Questions and answers on an antibody Fv against an ABM domain-containing protein

The target is an ABM domain-containing protein, and the sequence shown may be only one domain of it.

Target sequence: MAETLEITTLRPAAGRTAKDFVEANADINAYLQRQPGFLWRRIVGTNDGRIIDIVAYDSLPHARAGAAGITGEMADSPVHATIDHDSVDWQITTALQYRM

Starting binder, heavy then light chain, each numbered sequentially from its own first residue: VH: QVQLKESGPGLVAPSQSLSITCTVSGFSLTKLIVNWVRQPPGKGLEWLGMIRPSGKAVYNSALKSRLSISKDNSKSQVFLKMNSLHTDDTARYYCARSEGSYLEYWGQGTTLTVSS VL: DIQMTQSPASLSASVGETVTITCRASGNVYFFLAWYQQKQGKSPQLLVYYTDELADGVPSRFSGSGSGTQYSLKINSLQPEDFGSYYCQHLYLNKATFGGGTKLEIK

Backbone model:
Amino acid sequence: MAETLEITTLRPAAGRTAKDFVEANADINAYLQRQPGFLWRRIVGTNDGRIIDIVAYDSLPHARAGAAGITGEMADSPVHATIDHDSVDWQITTALQYRM
Amino acid sequence: QVQLKESGPGLVAPSQSLSITCTVSGFSLTKLIVNWVRQPPGKGLEWLGMIRPSGKAVYNSALKSRLSISKDNSKSQVFLKMNSLHTDDTARYYCARSEGSYLEYWGQGTTLTVSS
Amino acid sequence: DIQMTQSPASLSASVGETVTITCRASGNVYFFLAWYQQKQGKSPQLLVYYTDELADGVPSRFSGSGSGTQYSLKINSLQPEDFGSYYCQHLYLNKATFGGGTKLEIK
């Protein structure tokens, strides 16, 4: 299976924590469960305080639509206030190897 | 059926204020974003700002000090106000709905002329 | 803020020719790049969204491409109804920026 991974690297907003970001994602998790082609999500923290948010989809069109809705349909989600938007690095990628 | 229609004063004197109304139908202002865009005669498109479902507005940085965007959900209306007008503000003003990263539905636009 | 530089500013071409319009962003726009057509006296209309996806009803002679900071709109086999102005547009994190436009005139 060729998964399409949306990978977002970010820092919490000033005065916010990675825990705040995770807690603010309840509505985003529900939104993602409704998206065509959504497979799974992983949110991880790095030693230097960044967050890496990985969302897997079954195709590029589904990943693009899912990502666009985060700032469209979900524009009022509390998650956006927890993010330092100047820190965001965002990529859509294709898995080159899949091993379990 | 999604529609947006702008209405405004047409002609305004310099230094005065502009108020334009965008009346929408076929969607809810509690769910979708409305943008304002203007176009001076013979020139390109300039994004002015937008209003979120929550009522919070975002503005073009260059014009932020002069702009105010608000809405009335119950009347399906979005309002653009601009202060301290000068002749460079002469343009056609559009409202447009966004549903992600693009402006899918546009109004016909309304012309504002700023002249003595 | 991201700035969009569009070229050429104007272009004349004959029916049946292929033309390409380019748009350069001052920073990475992450596929959130749209193209609009505006015919004389009309409102803009969406042609392409997400870099390369055609809006409903847009003929297949239109195509978008690009990544990072460089994007293009290509029109194959130009038709009389294609003349007008074309704009690229970036919308990311609730901010939108348009390119300066390209006026396409039919010879």

Every structure here is a computed model, and whether a swap helps, hurts or leaves binding alone was also judged by computation, not by measurement.

Problem: If light Phe32Arg, in the first light-chain loop (CDR-L1), were made, would you call the result a stronger or weaker binder?

Solution: Weaker, by prediction, so the starting design remains the baseline. Neither version settles into a trustworthy modelled pose, so no contact can account for the drop. The swap replaces a greasy aromatic ring with a long, positively charged chain, and that loss of greasy character may be what hurts.

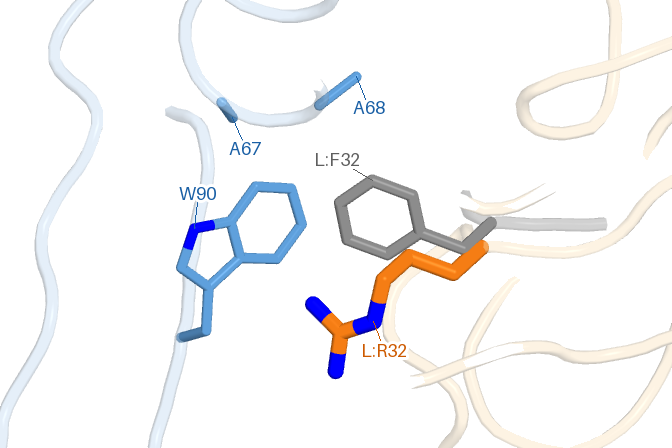
Light Phe32Arg, with the old side chain in gray, the new one in orange and target residues Ala67, Ala68 and Trp90 in blue. Throughout, dashed lines are the polar contacts of just the one model drawn; a bond that most other predictions lack is treated as absent in the text.

Problem: Would light Asn94Asp, in the third light-chain loop (CDR-L3), leave the binder binding the target any differently from the baseline?

Solution: Yes, more weakly, according to the prediction, and the swap is dropped. Asn and Asp are nearly the same size, but Asp brings a negative charge. That charge may be unwelcome here, though without a dependable pose before or after, the model cannot show what it would meet.

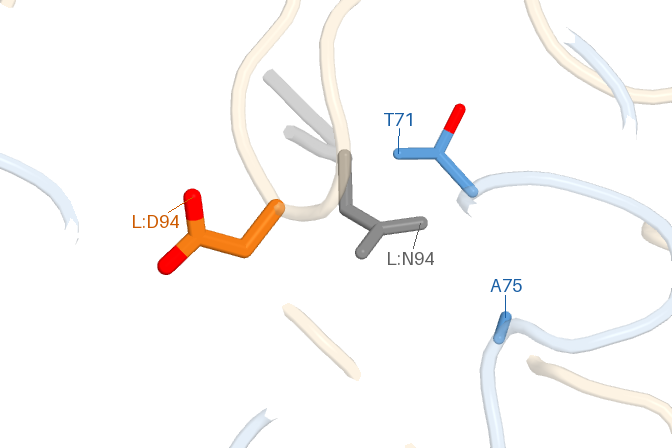
Light Asn94Asp, with target residues Thr71 and Ala75.

Problem: Is heavy Ser54His, in the second heavy-chain loop (CDR-H2), harmful or helpful?

Solution: Harmful, apparently, in the computed ranking, and the baseline stays as it was. A small polar side chain becomes a larger ring. The binder still has no reliable placement on the target, so the contacts leave this result unexplained.

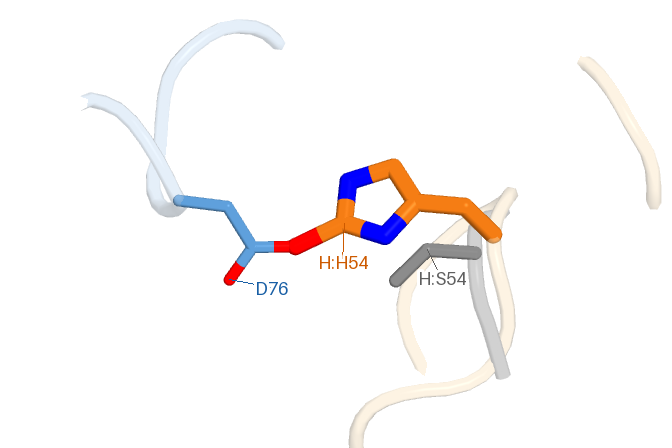
Heavy Ser54His near target Asp76, with the old binder laid onto the new pose.

Problem: So if I introduce light Phe32Leu, back in CDR-L1, does binding go down?

Solution: No, it is predicted to go up, and by a large margin. Leu32 joins the baseline. The model now has a definite pose, in which light Leu32 sits against the target's Trp90. Leu keeps the greasy character of Phe in a smaller, non-aromatic form, which probably suits this spot better than either the ring or the charged Arg.

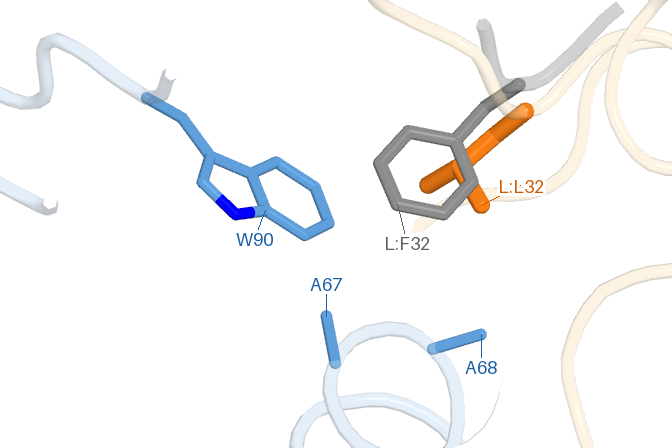
Light Phe32Leu, with target residues Ala67, Ala68 and Trp90.

Problem: If heavy Gly100Arg, in the third heavy-chain loop (CDR-H3), were made, would you call the result a stronger or weaker binder?

Solution: Stronger, by prediction, and Arg100 is carried forward. Gly100 had no side chain to offer and only brushed the target's Gly72. Arg100 reaches Gln35 and the backbone of Ala65 through hydrogen bonds, rests on Ala65, Ala68 and Gly69, and forms a salt bridge with Glu73. Light Tyr30 gives up a hydrogen bond to the backbone of Val88. The attraction between Arg and the acidic Glu73 likely outweighs that loss.

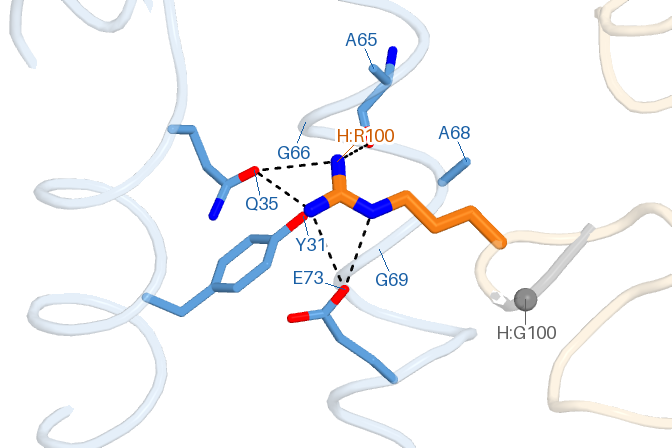
Heavy Gly100Arg, with target residues Tyr31, Gln35, Ala65, Gly66, Ala68, Gly69 and Glu73.

Problem: Would heavy Pro53Tyr + heavy Lys56Arg + heavy Arg100Asn, two swaps in CDR-H2 and one in CDR-H3, leave the binder binding the target any differently from the baseline?

Solution: Yes, more strongly, the prediction says, and all three enter the baseline. Pro53 made no lasting contact, while Tyr53 hydrogen-bonds to the backbone of Glu73. Lys56 hardly met Asp76, while Arg56 forms a salt bridge with it. Asn100 gives up Arg100's salt bridge and its reach to Gln35 and Ala65, but stays against Ala68 and Gly69 and hydrogen-bonds to the backbone of Glu73. Nearby, heavy Arg52 gains hydrogen bonds to the backbone of Gly72 and Glu73, while heavy Ser54 loses one to Asp76. The new polar and charged contacts plausibly help as a group, but this design cannot divide the credit.

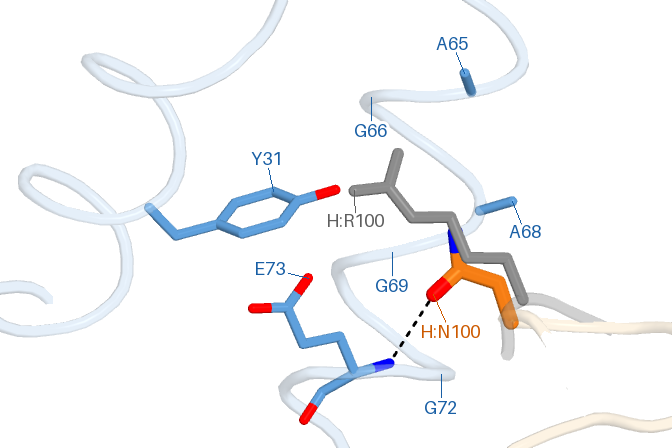
Heavy Arg100Asn, with target residues Tyr31, Ala65, Gly66, Ala68, Gly69, Gly72 and Glu73.

Problem: Is heavy Ser101Thr, next door in CDR-H3, harmful or helpful?

Solution: Neither, apparently; the predicted binding is about the same, and Ser101 stays in the baseline. Ser101 has no steady contact with the target, and Thr101 merely grazes Ala68 and Thr71. Light Asn94 also picks up a hydrogen bond to Asp76 in this model. The swap adds only one small greasy group, probably too little to matter.

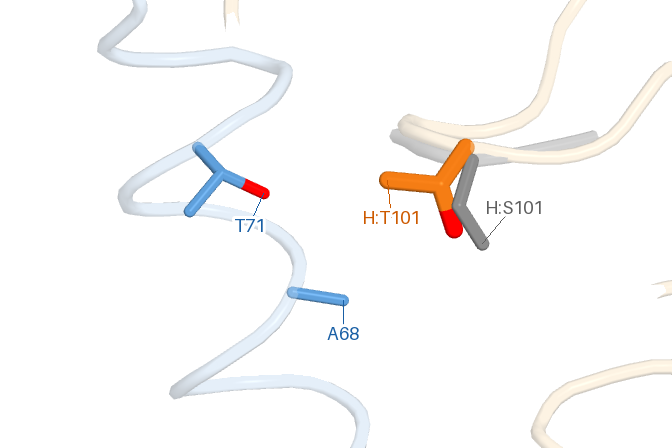
Heavy Ser101Thr, with target residues Ala68 and Thr71.

Problem: So if I introduce light Tyr50Phe, in the second light-chain loop (CDR-L2), does binding go down?

Solution: Yes, it is predicted to drop, and Tyr50 is retained. Both rings rest on the target's Arg64, Ala65 and Ala68. What disappears is a hydrogen bond from residue 50's own backbone to Arg64. The swap removes only the ring's hydroxyl, so the contacts do not make clear why a backbone bond should go with it.

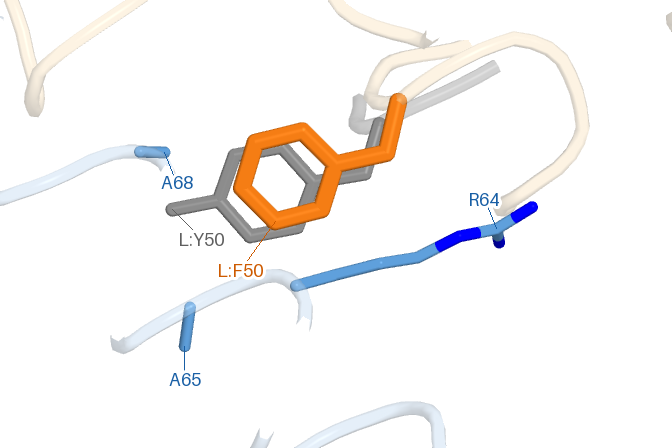
Light Tyr50Phe, with target residues Arg64, Ala65 and Ala68.

Problem: If light Leu32Asn, in CDR-L1, were made, would you call the result a stronger or weaker binder?

Solution: Much weaker, by prediction, so Leu32 stays. Leu32 packs against Ala68 and Trp90, whereas Asn32 only skims them, and light Tyr50 loses its backbone hydrogen bond to Arg64. Asn is close to Leu in size but polar, so the likely cause is a poor match with a greasy patch.

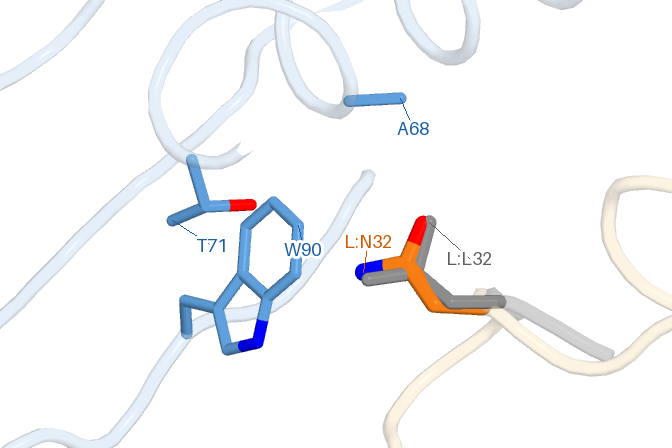
Light Leu32Asn, with target residues Ala68, Thr71 and Trp90.

Problem: Would heavy Glu104Asp + light Val29Leu, one in CDR-H3 and one in CDR-L1, leave the binder binding the target any differently from the baseline?

Solution: Yes, more strongly, as modelled, and both swaps are carried forward. Neither position has steady contact with the target before or after, so any benefit would have to be indirect. Light Asn94 gains a hydrogen bond to Asp76, but the same bond appeared with heavy Ser101Thr, which brought no clear gain. The contacts therefore don't settle the reason, or which swap matters.

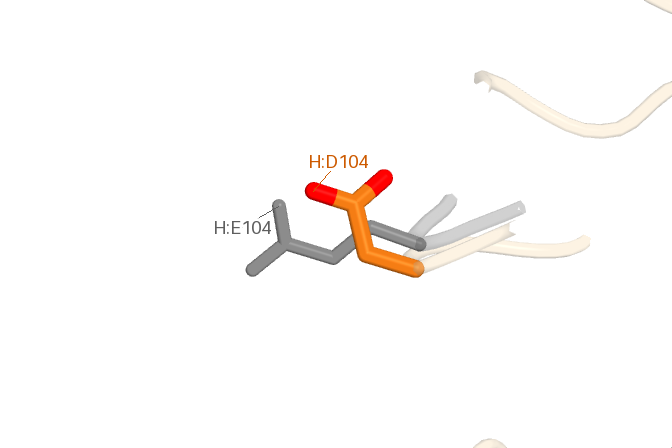
Heavy Glu104Asp, with no target residue close enough to be drawn.

Problem: Is heavy Leu103Phe + light Glu53Asp + light Asn94Asp, spread over CDR-H3, CDR-L2 and CDR-L3, harmful or helpful?

Solution: Harmful, apparently, in the computed ranking, and none of the three is kept. Heavy position 103 has no steady target contact either way. Light Glu53 loses its salt bridge to Arg64, as the shorter Asp53 just grazes that residue. Light Asn94 loses its hydrogen bond to Asp76, and heavy Arg52 loses its salt bridge to the same residue. Placing an acid at light 94 near the acidic Asp76 may cause repulsion, but the three swaps came together and the blame cannot be assigned.

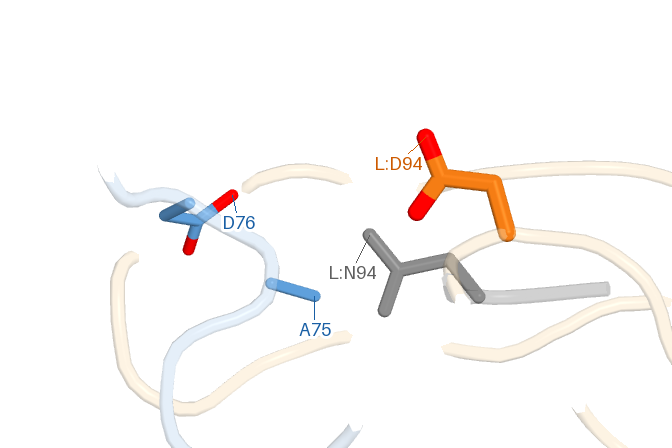
Light Asn94Asp, with target residues Ala75 and Asp76.

Problem: So if I introduce heavy Asn100Arg, in CDR-H3, does binding go down?

Solution: Yes, a drop is predicted, and Asn100 remains. Arg100 looks richer on paper: it bonds to Tyr31, Gln35 and the backbone of Ala65, and forms a salt bridge with Glu73. Asn100 has less, chiefly packing on Ala68, Gly69 and Gly72 and a hydrogen bond to the backbone of Glu73. The contacts alone do not explain the preference. Arg beat Gly here earlier, but with the present neighbors the smaller, uncharged Asn is favored.

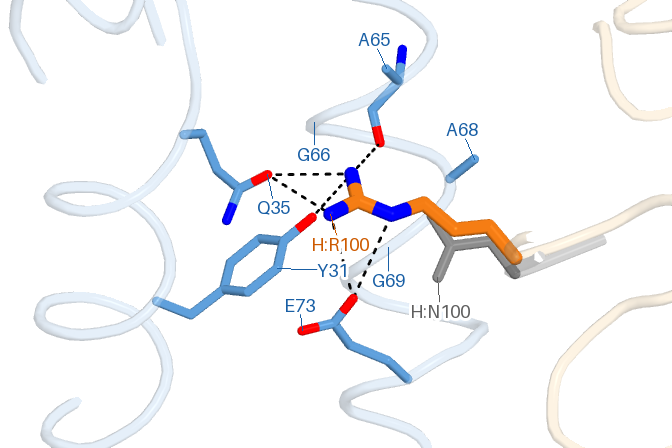
Heavy Asn100Arg, with target residues Tyr31, Gln35, Ala65, Gly66, Ala68, Gly69 and Glu73.

Problem: If light Glu53Asn, in CDR-L2, were made, would you call the result a stronger or weaker binder?

Solution: Neither; it is predicted to be comparable to before, and Glu53 stays in the baseline. Glu53 holds the target's Arg64 by a salt bridge, and Asn53 holds it by a hydrogen bond. A polar partner for Arg64 seems to be enough here, with or without the charge.

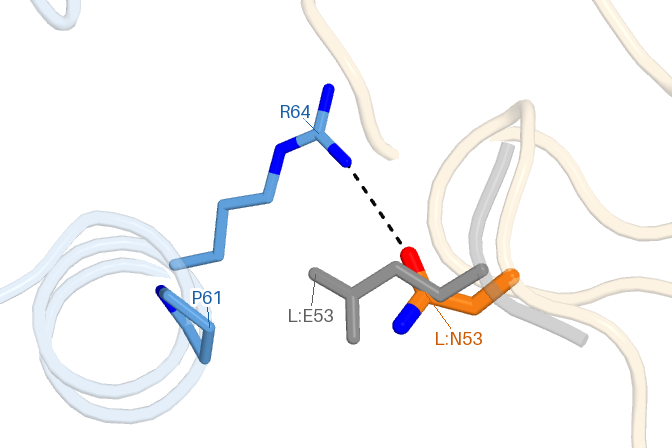
Light Glu53Asn, with target residues Pro61 and Arg64.

Problem: Would light Tyr30Thr + light Tyr50Phe + light Leu93Trp, one in each light-chain loop, leave the binder binding the target any differently from the baseline?

Solution: Yes, far more weakly, the prediction says, and all three are set aside. Thr30 loses the packing of Tyr30 on Trp90. Phe50 again lacks the backbone hydrogen bond to Arg64. Trp93 still packs on Thr71, Ala75 and His80 and adds His85, but the backbone-to-backbone hydrogen bond with Thr71 is gone. Heavy Arg52 also loses its bonds to the backbone of Gly72 and Glu73. Tyr50Phe was unfavorable alone, so it may contribute, but the other two shares are unknown.

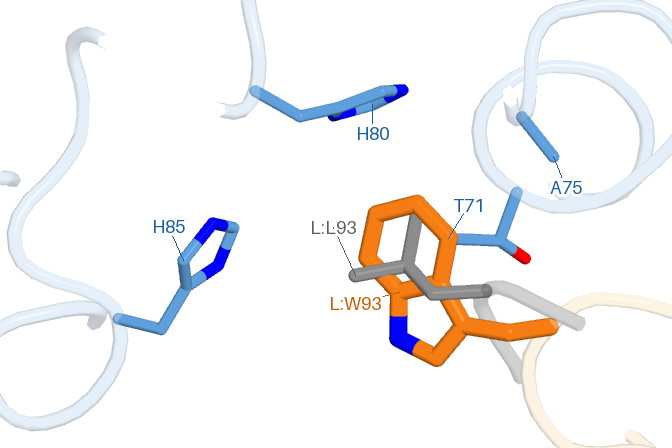
Light Leu93Trp, with target residues Thr71, Ala75, His80 and His85.

Problem: Is light Leu32Phe, in CDR-L1, harmful or helpful?

Solution: Harmful, apparently, and by a large predicted margin, so Leu32 holds its place. Phe32 still packs on Ala68 and Trp90, yet contacts fade elsewhere: heavy Arg52 loses its hydrogen bond to the backbone of Glu73 and its packing on Asp76, and light Phe31 comes away from Ala68. The larger, rigid ring may be too bulky for this spot.

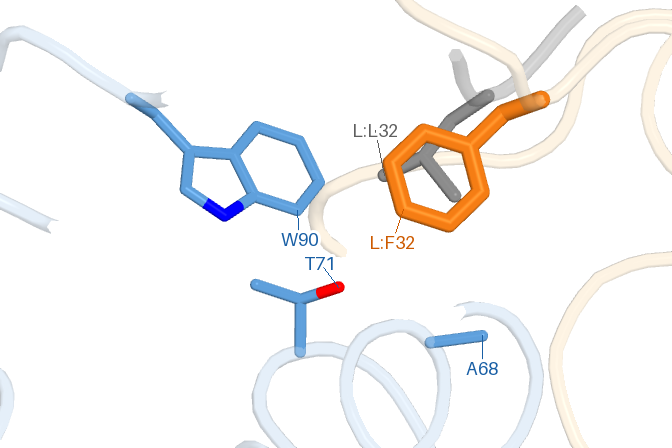
Light Leu32Phe, with target residues Ala68, Thr71 and Trp90.

The overall best is the baseline set by heavy Glu104Asp + light Val29Leu, predicted to bind far better than the starting design. It also carries light Leu32 and heavy Tyr53, Arg56 and Asn100.

Final binder, heavy then light chain: VH: QVQLKESGPGLVAPSQSLSITCTVSGFSLTKLIVNWVRQPPGKGLEWLGMIRYSGRAVYNSALKSRLSISKDNSKSQVFLKMNSLHTDDTARYYCARSENSYLDYWGQGTTLTVSS VL: DIQMTQSPASLSASVGETVTITCRASGNLYFLLAWYQQKQGKSPQLLVYYTDELADGVPSRFSGSGSGTQYSLKINSLQPEDFGSYYCQHLYLNKATFGGGTKLEIK

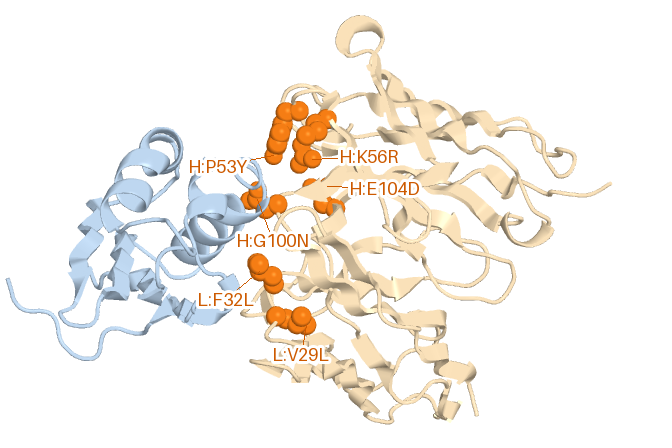
The whole final complex, with the target in pale blue, the binder in pale orange and the side chains that differ from the start as orange spheres.

What does this target want from a binder? The clearest predicted preference is at light 32, which faces Ala68 and Trp90: a mid-sized greasy side chain, Leu, is favored over Phe, Asn and Arg. Beside it, light Tyr30 and Phe31 add aromatic packing around Trp90, though neither was tested alone.

Around Glu73 and Asp76, the predictions favor heavy Arg52 and Arg56 for charge pairing and hydrogen bonds, with Tyr53 alongside; the swaps at 53 and 56 arrived together, so their separate worth is open. At heavy 100, Asn is favored over Arg in the current setting, a reminder that more contacts need not mean a better prediction.

Near Arg64, keep light Tyr50, and keep a polar or acidic residue at light 53, where Glu and Asn come out alike. At light 93, Leu packs well on Thr71, Ala75 and His80, while Trp was seen only in a poor group. At light 94, avoid Asp: it did badly alone on the starting design and again in company, whereas Asn can hydrogen-bond to Asp76. The gain from heavy Asp104 and light Leu29 is worth keeping, but its cause remains unexplained.